# Fitting a helical minibinder to a DUF2069 protein

The site on this DUF2069 domain-containing protein posed a problem of shape and polarity. Its helices presented a long stretch of leucines and aromatic rings, interspersed with polar and basic groups, and a binder had to cover the oily surface while accommodating both. All structures and binding effects described here were predicted by computation, not measured.

Target sequence: MPNSHAIDMAPTTKLWLRTAQIGHFALLAWVLLWHSVISPAAEINPWFLTIAWSVPLLFPIKGLLAQKPYTFAWANFILLLYFLHSLTLVYVDEGERALAIIELLITSITFISNTLYSRLRGRELGLKLKKLSEYKHEEEQRFGS

Starting binder: NHYSKFFKKLKKFLLSLYIFPYDLVEEQKEIEIAEADDGDEEEVEVDIKPAEFFAKIQKFLLQ

The predicted pose of the binder on its target:
Amino acid sequence: MPNSHAIDMAPTTKLWLRTAQIGHFALLAWVLLWHSVISPAAEINPWFLTIAWSVPLLFPIKGLLAQKPYTFAWANFILLLYFLHSLTLVYVDEGERALAIIELLITSITFISNTLYSRLRGRELGLKLKKLSEYKHEEEQRFGS
Amino acid sequence: NHYSKFFKKLKKFLLSLYIFPYDLVEEQKEIEIAEADDGDEEEVEVDIKPAEFFAKIQKFLLQ
Repeated sequence: MPNSHAIDMAPTTKLWLRTAQIGHFALLAWVLLWHSVISPAAEINPWFLTIAWSVPLLFPIKGLLAQKPYTFAWANFILLLYFLHSLTLVYVDEGERALAIIELLITSITFISNTLYSRLRGRELGLKLKKLSEYKHEEEQRFGS
Repeated sequence: NHYSKFFKKLKKFLLSLYIFPYDLVEEQKEIEIAEADDGDEEEVEVDIKPAEFFAKIQKFLLQ
């Protein structure tokens, strides 16, 4: 098997995987669009803000595409930054409230999906490793004596 | 100052959310290590380092 993460994945787990992947890339696309095109910063270099909000989201991409539940778990630390940003802008209302609400929605859906996928897939892989360990132990007992 | 009160409440809310990825990362660490037993130990370290980095940064920001 070229990818052990694909074995025995339940349909529900796959749903949250796809939702989490879509949410993460949607957030990346949204912050790129927001700070470069829709509402570029006026008082500082707009590309600086675009890069600053985009770069943290790039760190987990390899793991997200590899479907590693560990990556989805720690990606949520990154999403806390986007909760802080979006909720502050919703409250402060400096003319970007609608943009911040969209960011908040995408971030919320992704955070929940990351948590669910990581938990469900981690349990599936834990059970698989246990069964392999038990099978290996039985073979050693039969042939090692 | 109503902005100061808001920011204090927001940090408390986000700190309560911080618990979820923290617990999940700890649960998943053993699975990540076990999957690497047949593979490259360097690959495991590459995934664990970002997890520790972002966990620390978020804890600092939410204090």

The 63-residue binder laid its first helix along the site, from target Y91 to L125, and its second against target Y70, W74 and F77. Each new design was made from, and compared with, the best so far, called the working design.

## A51I

Binder A51, in the second helix, rested against target Y70 and W74. In predicted binding, A51I was a large step backward and was discarded. No reliable complex emerged, suggesting that branched isoleucine did not fit beside the two rings.

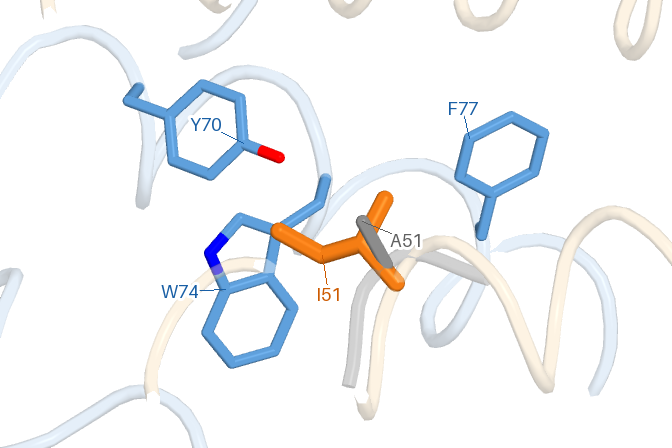
A51I beside target Y70, W74 and F77, with the old side chain gray, the new one orange and target residues blue. Each close-up shows one of several predicted models, with close polar atoms joined by dashes; the text follows the consensus of the predictions, so the two can differ.

## F6Y/L17I

In the first helix, F6 touched target T88 and Y91, and L17 touched target L80, F83 and F111. F6Y/L17I gave a stronger predicted binder and became the working design. Y6 lay against target L87 and Y91 and hydrogen-bonded to the L87 backbone, while I17 kept only target F111. The added hydroxyl may explain the gain, but neither mutation was tested alone.

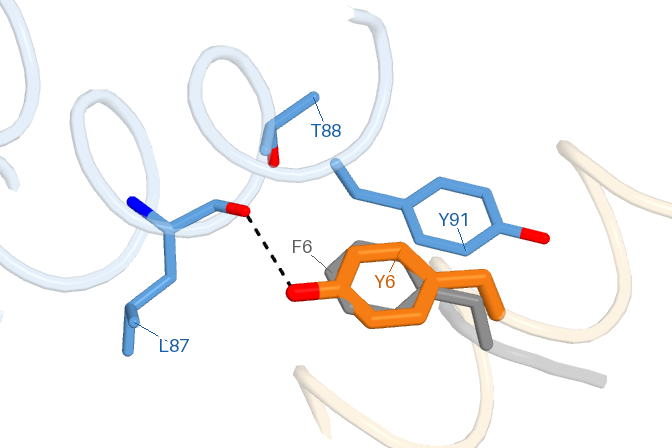
F6Y beside target L87, T88 and Y91.

## L10A/A55M

Binder L10 covered target L84, L87 and T88, while A55 faced target F77. Predicted affinity fell sharply with L10A/A55M, and the pair was dropped. The binder could not be placed with confidence. Lost leucine packing, crowding by methionine, or both could have been responsible.

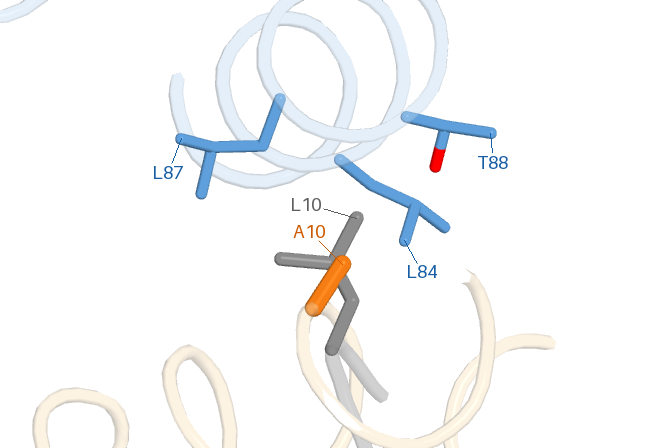
L10A beside target L84, L87 and T88.

## L14P/I17T/A51M

Binder L14 met target F83 and L84, I17 met target F111, and A51 met target Y70 and W74. The variant greatly reduced computed binding and was set aside, having no dependable bound structure. Proline may have disrupted the first helix, threonine offered less hydrophobic surface, and methionine again enlarged position 51.

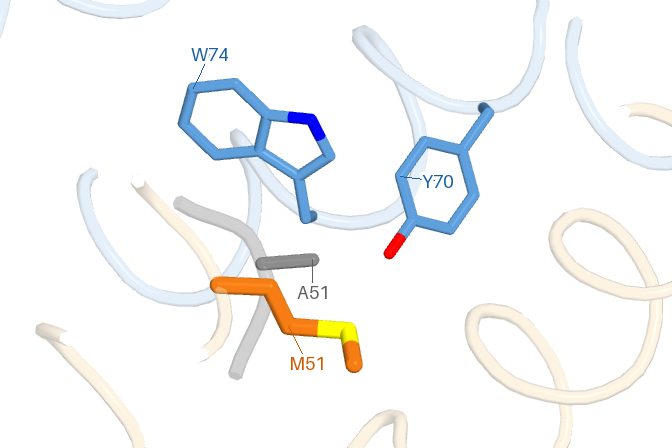
A51M beside target Y70 and W74.

## F7Q/L10V/P21S

Binder F7 and L10 shared target L84, with L10 also reaching target L87 and T88; P21 touched target N76, F77 and F111. In predicted binding, F7Q/L10V/P21S was neither a gain nor a loss, and it was not retained. All three positions lost contact, but new packing by binder F13 on target F83 and L87, and by I17 on target L80, perhaps compensated.

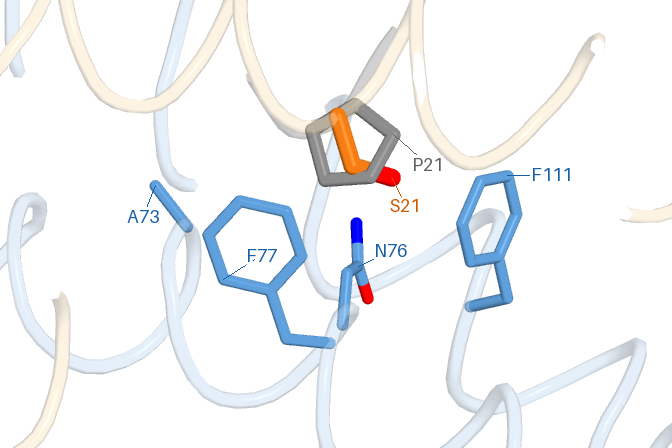
P21S beside target A73, N76, F77 and F111.

## Y6Q/A34L/E35I

Binder Y6 engaged target L87 and Y91. At the helix's far end, A34 touched target L129 and E35 grazed target L125 and L129. Y6Q/A34L/E35I gave a much weaker predicted binder and was rejected. L34 and I35 met target L129 and L125, respectively, but Q6 made no lasting contact and binder Y3 lost target Y91, suggesting that the helix's beginning had loosened.

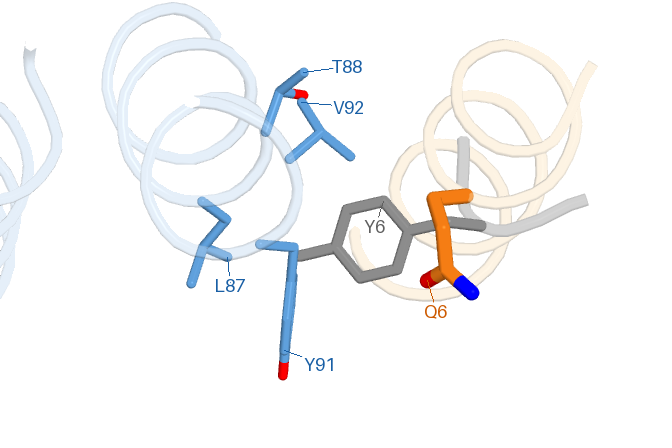
Y6Q beside target L87, T88, Y91 and V92.

## F54M

Binder F54, in the second helix, sat among target F59, W74 and I78. Expected affinity went down with F54M, so phenylalanine stayed. Methionine kept those partners and added target F77, but a flexible chain probably filled this aromatic pocket less well than a rigid ring.

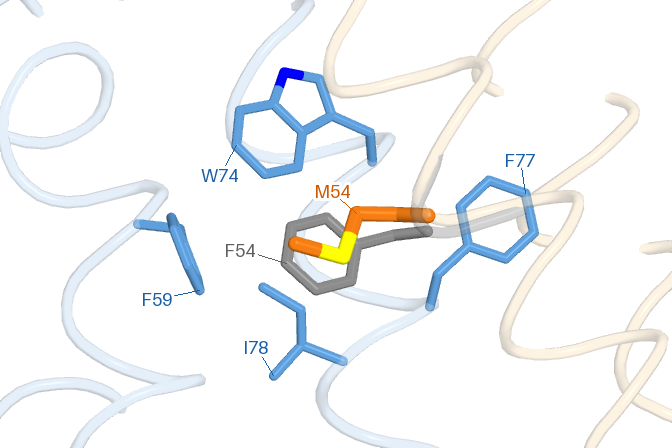
F54M among target F59, W74, F77 and I78.

## Y6F/D47N/F54Y

Binder Y6 hydrogen-bonded to the target L87 backbone, D47 formed a salt bridge with target K68, and F54 occupied the aromatic pocket. The variant reduced modelled binding severely and was discarded. F6 lost the hydrogen bond, N47 lost the salt bridge while gaining hydrogen bonds to target W74, and Y54 exchanged target F59 for F77. Any of these changes could have contributed.

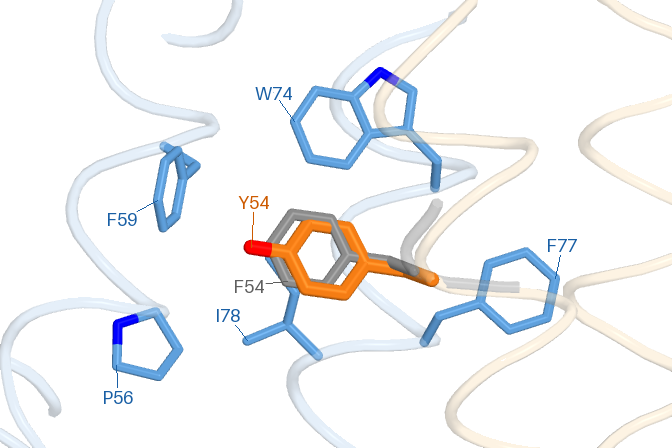
F54Y among target P56, F59, W74, F77 and I78.

## L24Q/Q58F

Binder L24 lay against target A73, T115, S118 and R119. Q58 touched target F77, L80 and L81 and hydrogen-bonded to the F77 backbone. For predicted binding, L24Q/Q58F was a major setback and was not kept. Q24 retained only target R119, and F58 lost target F77. Each mutation plausibly removed something useful, hydrophobic cover in one case and a backbone partner in the other.

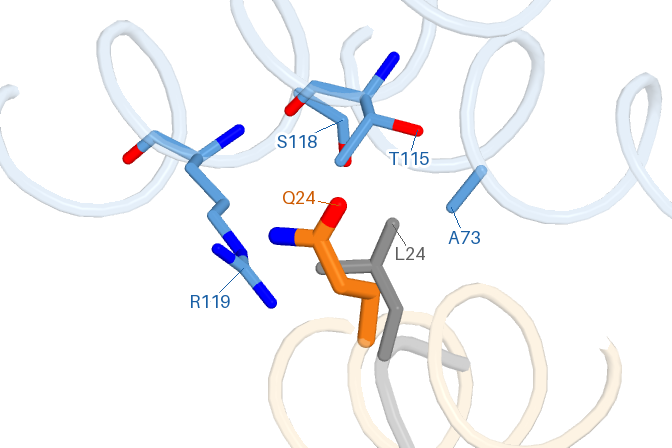
L24Q beside target A73, T115, S118 and R119.

## Y6M/K11M/L14K

Binder Y6 contacted target L87 and Y91, K11 brushed target L84, and L14 covered target F83 and L84. Y6M/K11M/L14K left the binder far weaker in prediction and was dropped. No trustworthy binding arrangement was found. Placing a charge against hydrophobic residues was a likely cost, as was removing the tyrosine ring.

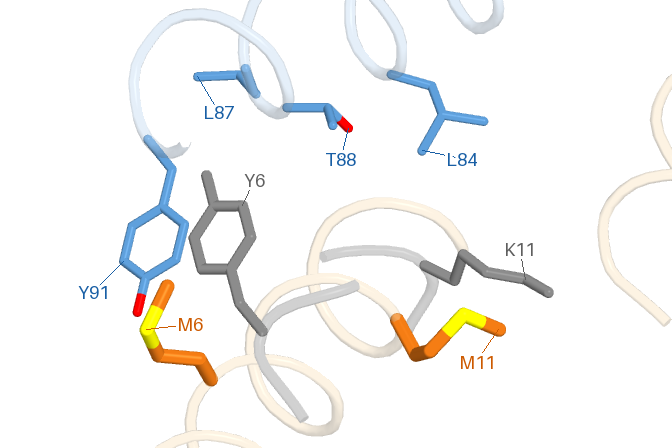
Y6M and K11M, superimposed on the earlier design's pose, beside target L84, L87, T88 and Y91.

## P50N

Binder P50, in the second helix, leaned on target W74. Predicted affinity rose sharply with P50N, which entered the working design. N50 still touched target W74, while binder D47 gained a hydrogen bond to that residue, E43 a salt bridge to target K62, and E35 contact with target L125. Removing proline's backbone constraint may have let the helix settle more favorably.

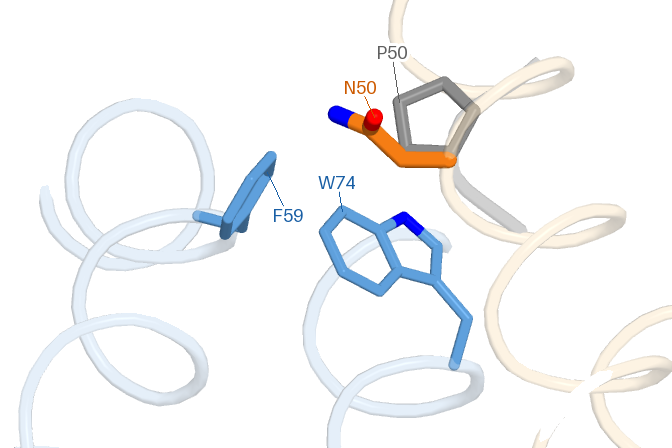
P50N beside target F59 and W74.

## L24F/E27F/F54W

Binder L24 touched target A73, T115, S118 and R119, E27 paired with the charge of target R119, and F54 filled the aromatic pocket. The variant greatly reduced predicted binding and was rejected. F24 lost target T115, F27 found no stable partner, and binder D47 lost its bridge to target K68, although W54 reached target P56. Broken charge pairs and added bulk were both plausible causes.

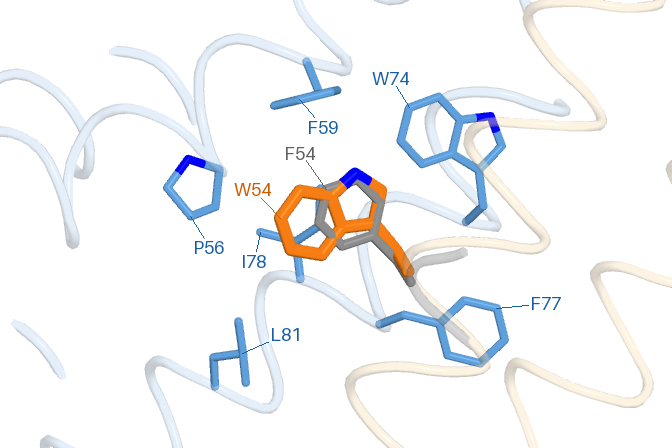
F54W among target P56, F59, W74, F77, I78 and L81.

## P21N/V25A/A51S

Binder P21 touched target N76, F77 and F111; V25 touched target Y70, A73, W74 and F77; and A51 faced target Y70 and W74. In computed binding, P21N/V25A/A51S was an improvement, and all three mutations were carried forward. N21 hydrogen-bonded to target N76 and the A73 backbone, S51 hydrogen-bonded to target Y70, and A25 kept only target F77. Together these changes apparently outweighed polar contacts lost by binder E27 and D47.

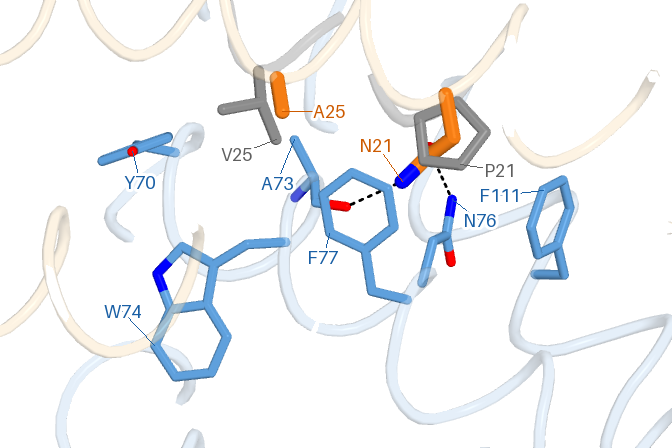
P21N and V25A beside target Y70, A73, W74, N76, F77 and F111.

## N21Y/K29R

Binder N21 hydrogen-bonded to target A73 and N76, and K29 rested on target Y70. N21Y/K29R gave a weaker predicted binder and was set aside. Y21 preserved those bonds and packed more widely, and R29 hydrogen-bonded to target Y70. However, binder I17 lost target L80, and F20 and L24 lost target T115, as though the ring had propped the helix away.

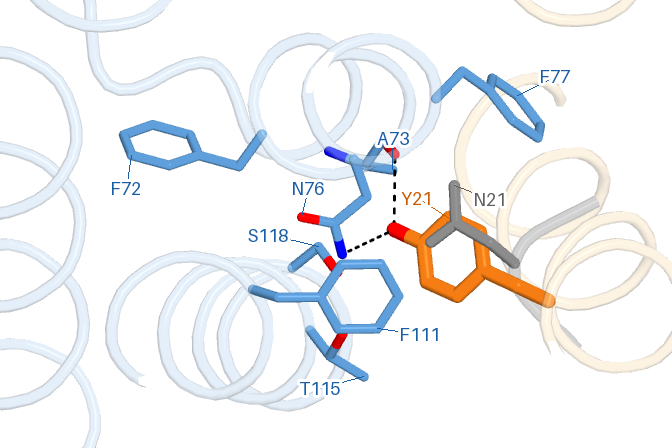
N21Y among target F72, A73, N76, F77, F111, T115 and S118.

## H2P/N21Y

Binder H2 only skimmed target Y91, while N21 engaged target A73 and N76. Expected affinity declined with H2P/N21Y, leaving the working design unchanged. P2 remained peripheral and Y21 kept the hydrogen bonds, but binder I17 and F20 again lost target L80 and T115. The repetition implicated tyrosine, although it was never tested alone.

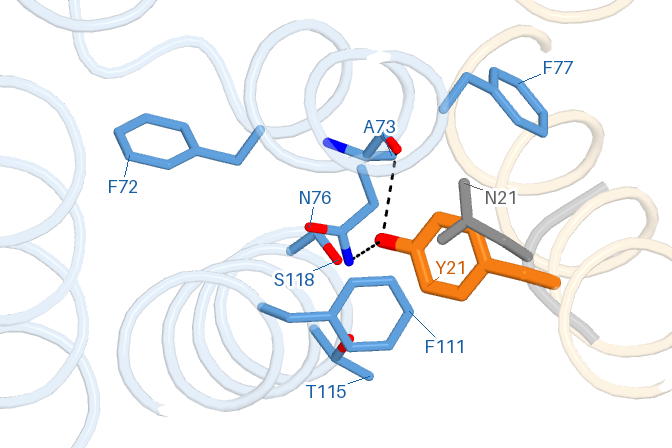
N21Y with nearby target residues, including A73, N76 and T115.

## I31M

Binder I31, late in the first helix, touched target G122. I31M did essentially nothing to predicted binding and was not adopted. Methionine met target G126 instead, probably exchanging one shallow contact for another.

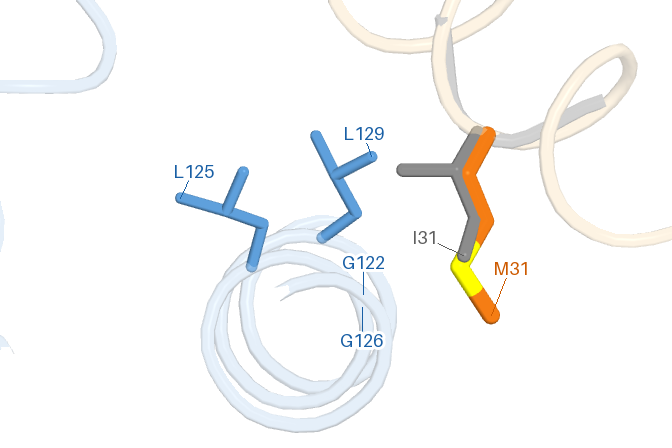
I31M beside target G122, L125, G126 and L129.

## The resulting binder

The best design carried F6Y/L17I/P21N/V25A/P50N/A51S. It had a confidently modelled interface and was predicted to bind far better than the starting binder.

Final sequence: NHYSKYFKKLKKFLLSIYIFNYDLAEEQKEIEIAEADDGDEEEVEVDIKNSEFFAKIQKFLLQ

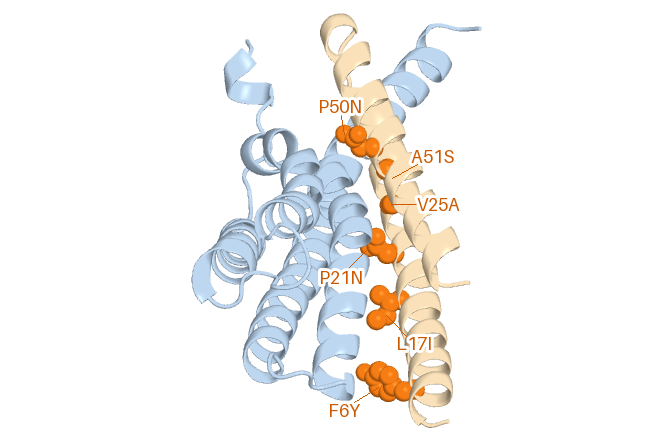
The final complex, with the target pale blue, the binder pale orange and side chains changed from the start as orange spheres.

## What this target wanted from a binder

The predictions favored a hydrophobic first-helix face, with binder L10, L14, I17 and Y18 covering the target's leucines and phenylalanines, and L24 lying near target T115. Tyrosine suited position 6, offering both a ring and a hydroxyl. On the second helix, phenylalanine was preferred at 54, and asparagine over proline at 50 was the only gain traceable to a single mutation.

Near target Y70, A73 and N76, the favored combination was compact: binder N21 and S51 supplying hydrogen bonds, alongside A25. The best model also kept binder D47 paired with target K68, and Q58 bonded to the target F77 backbone.

The predictions argued against isoleucine at 51 and methionine at 54. Less directly, designs with several mutations warned against bulk at 21, 51 or 55, larger rings at 54, proline or lysine at 14, and losing the ring at 6. A side chain that touched more of the target did not necessarily improve predicted binding, particularly when its neighbors lost contact.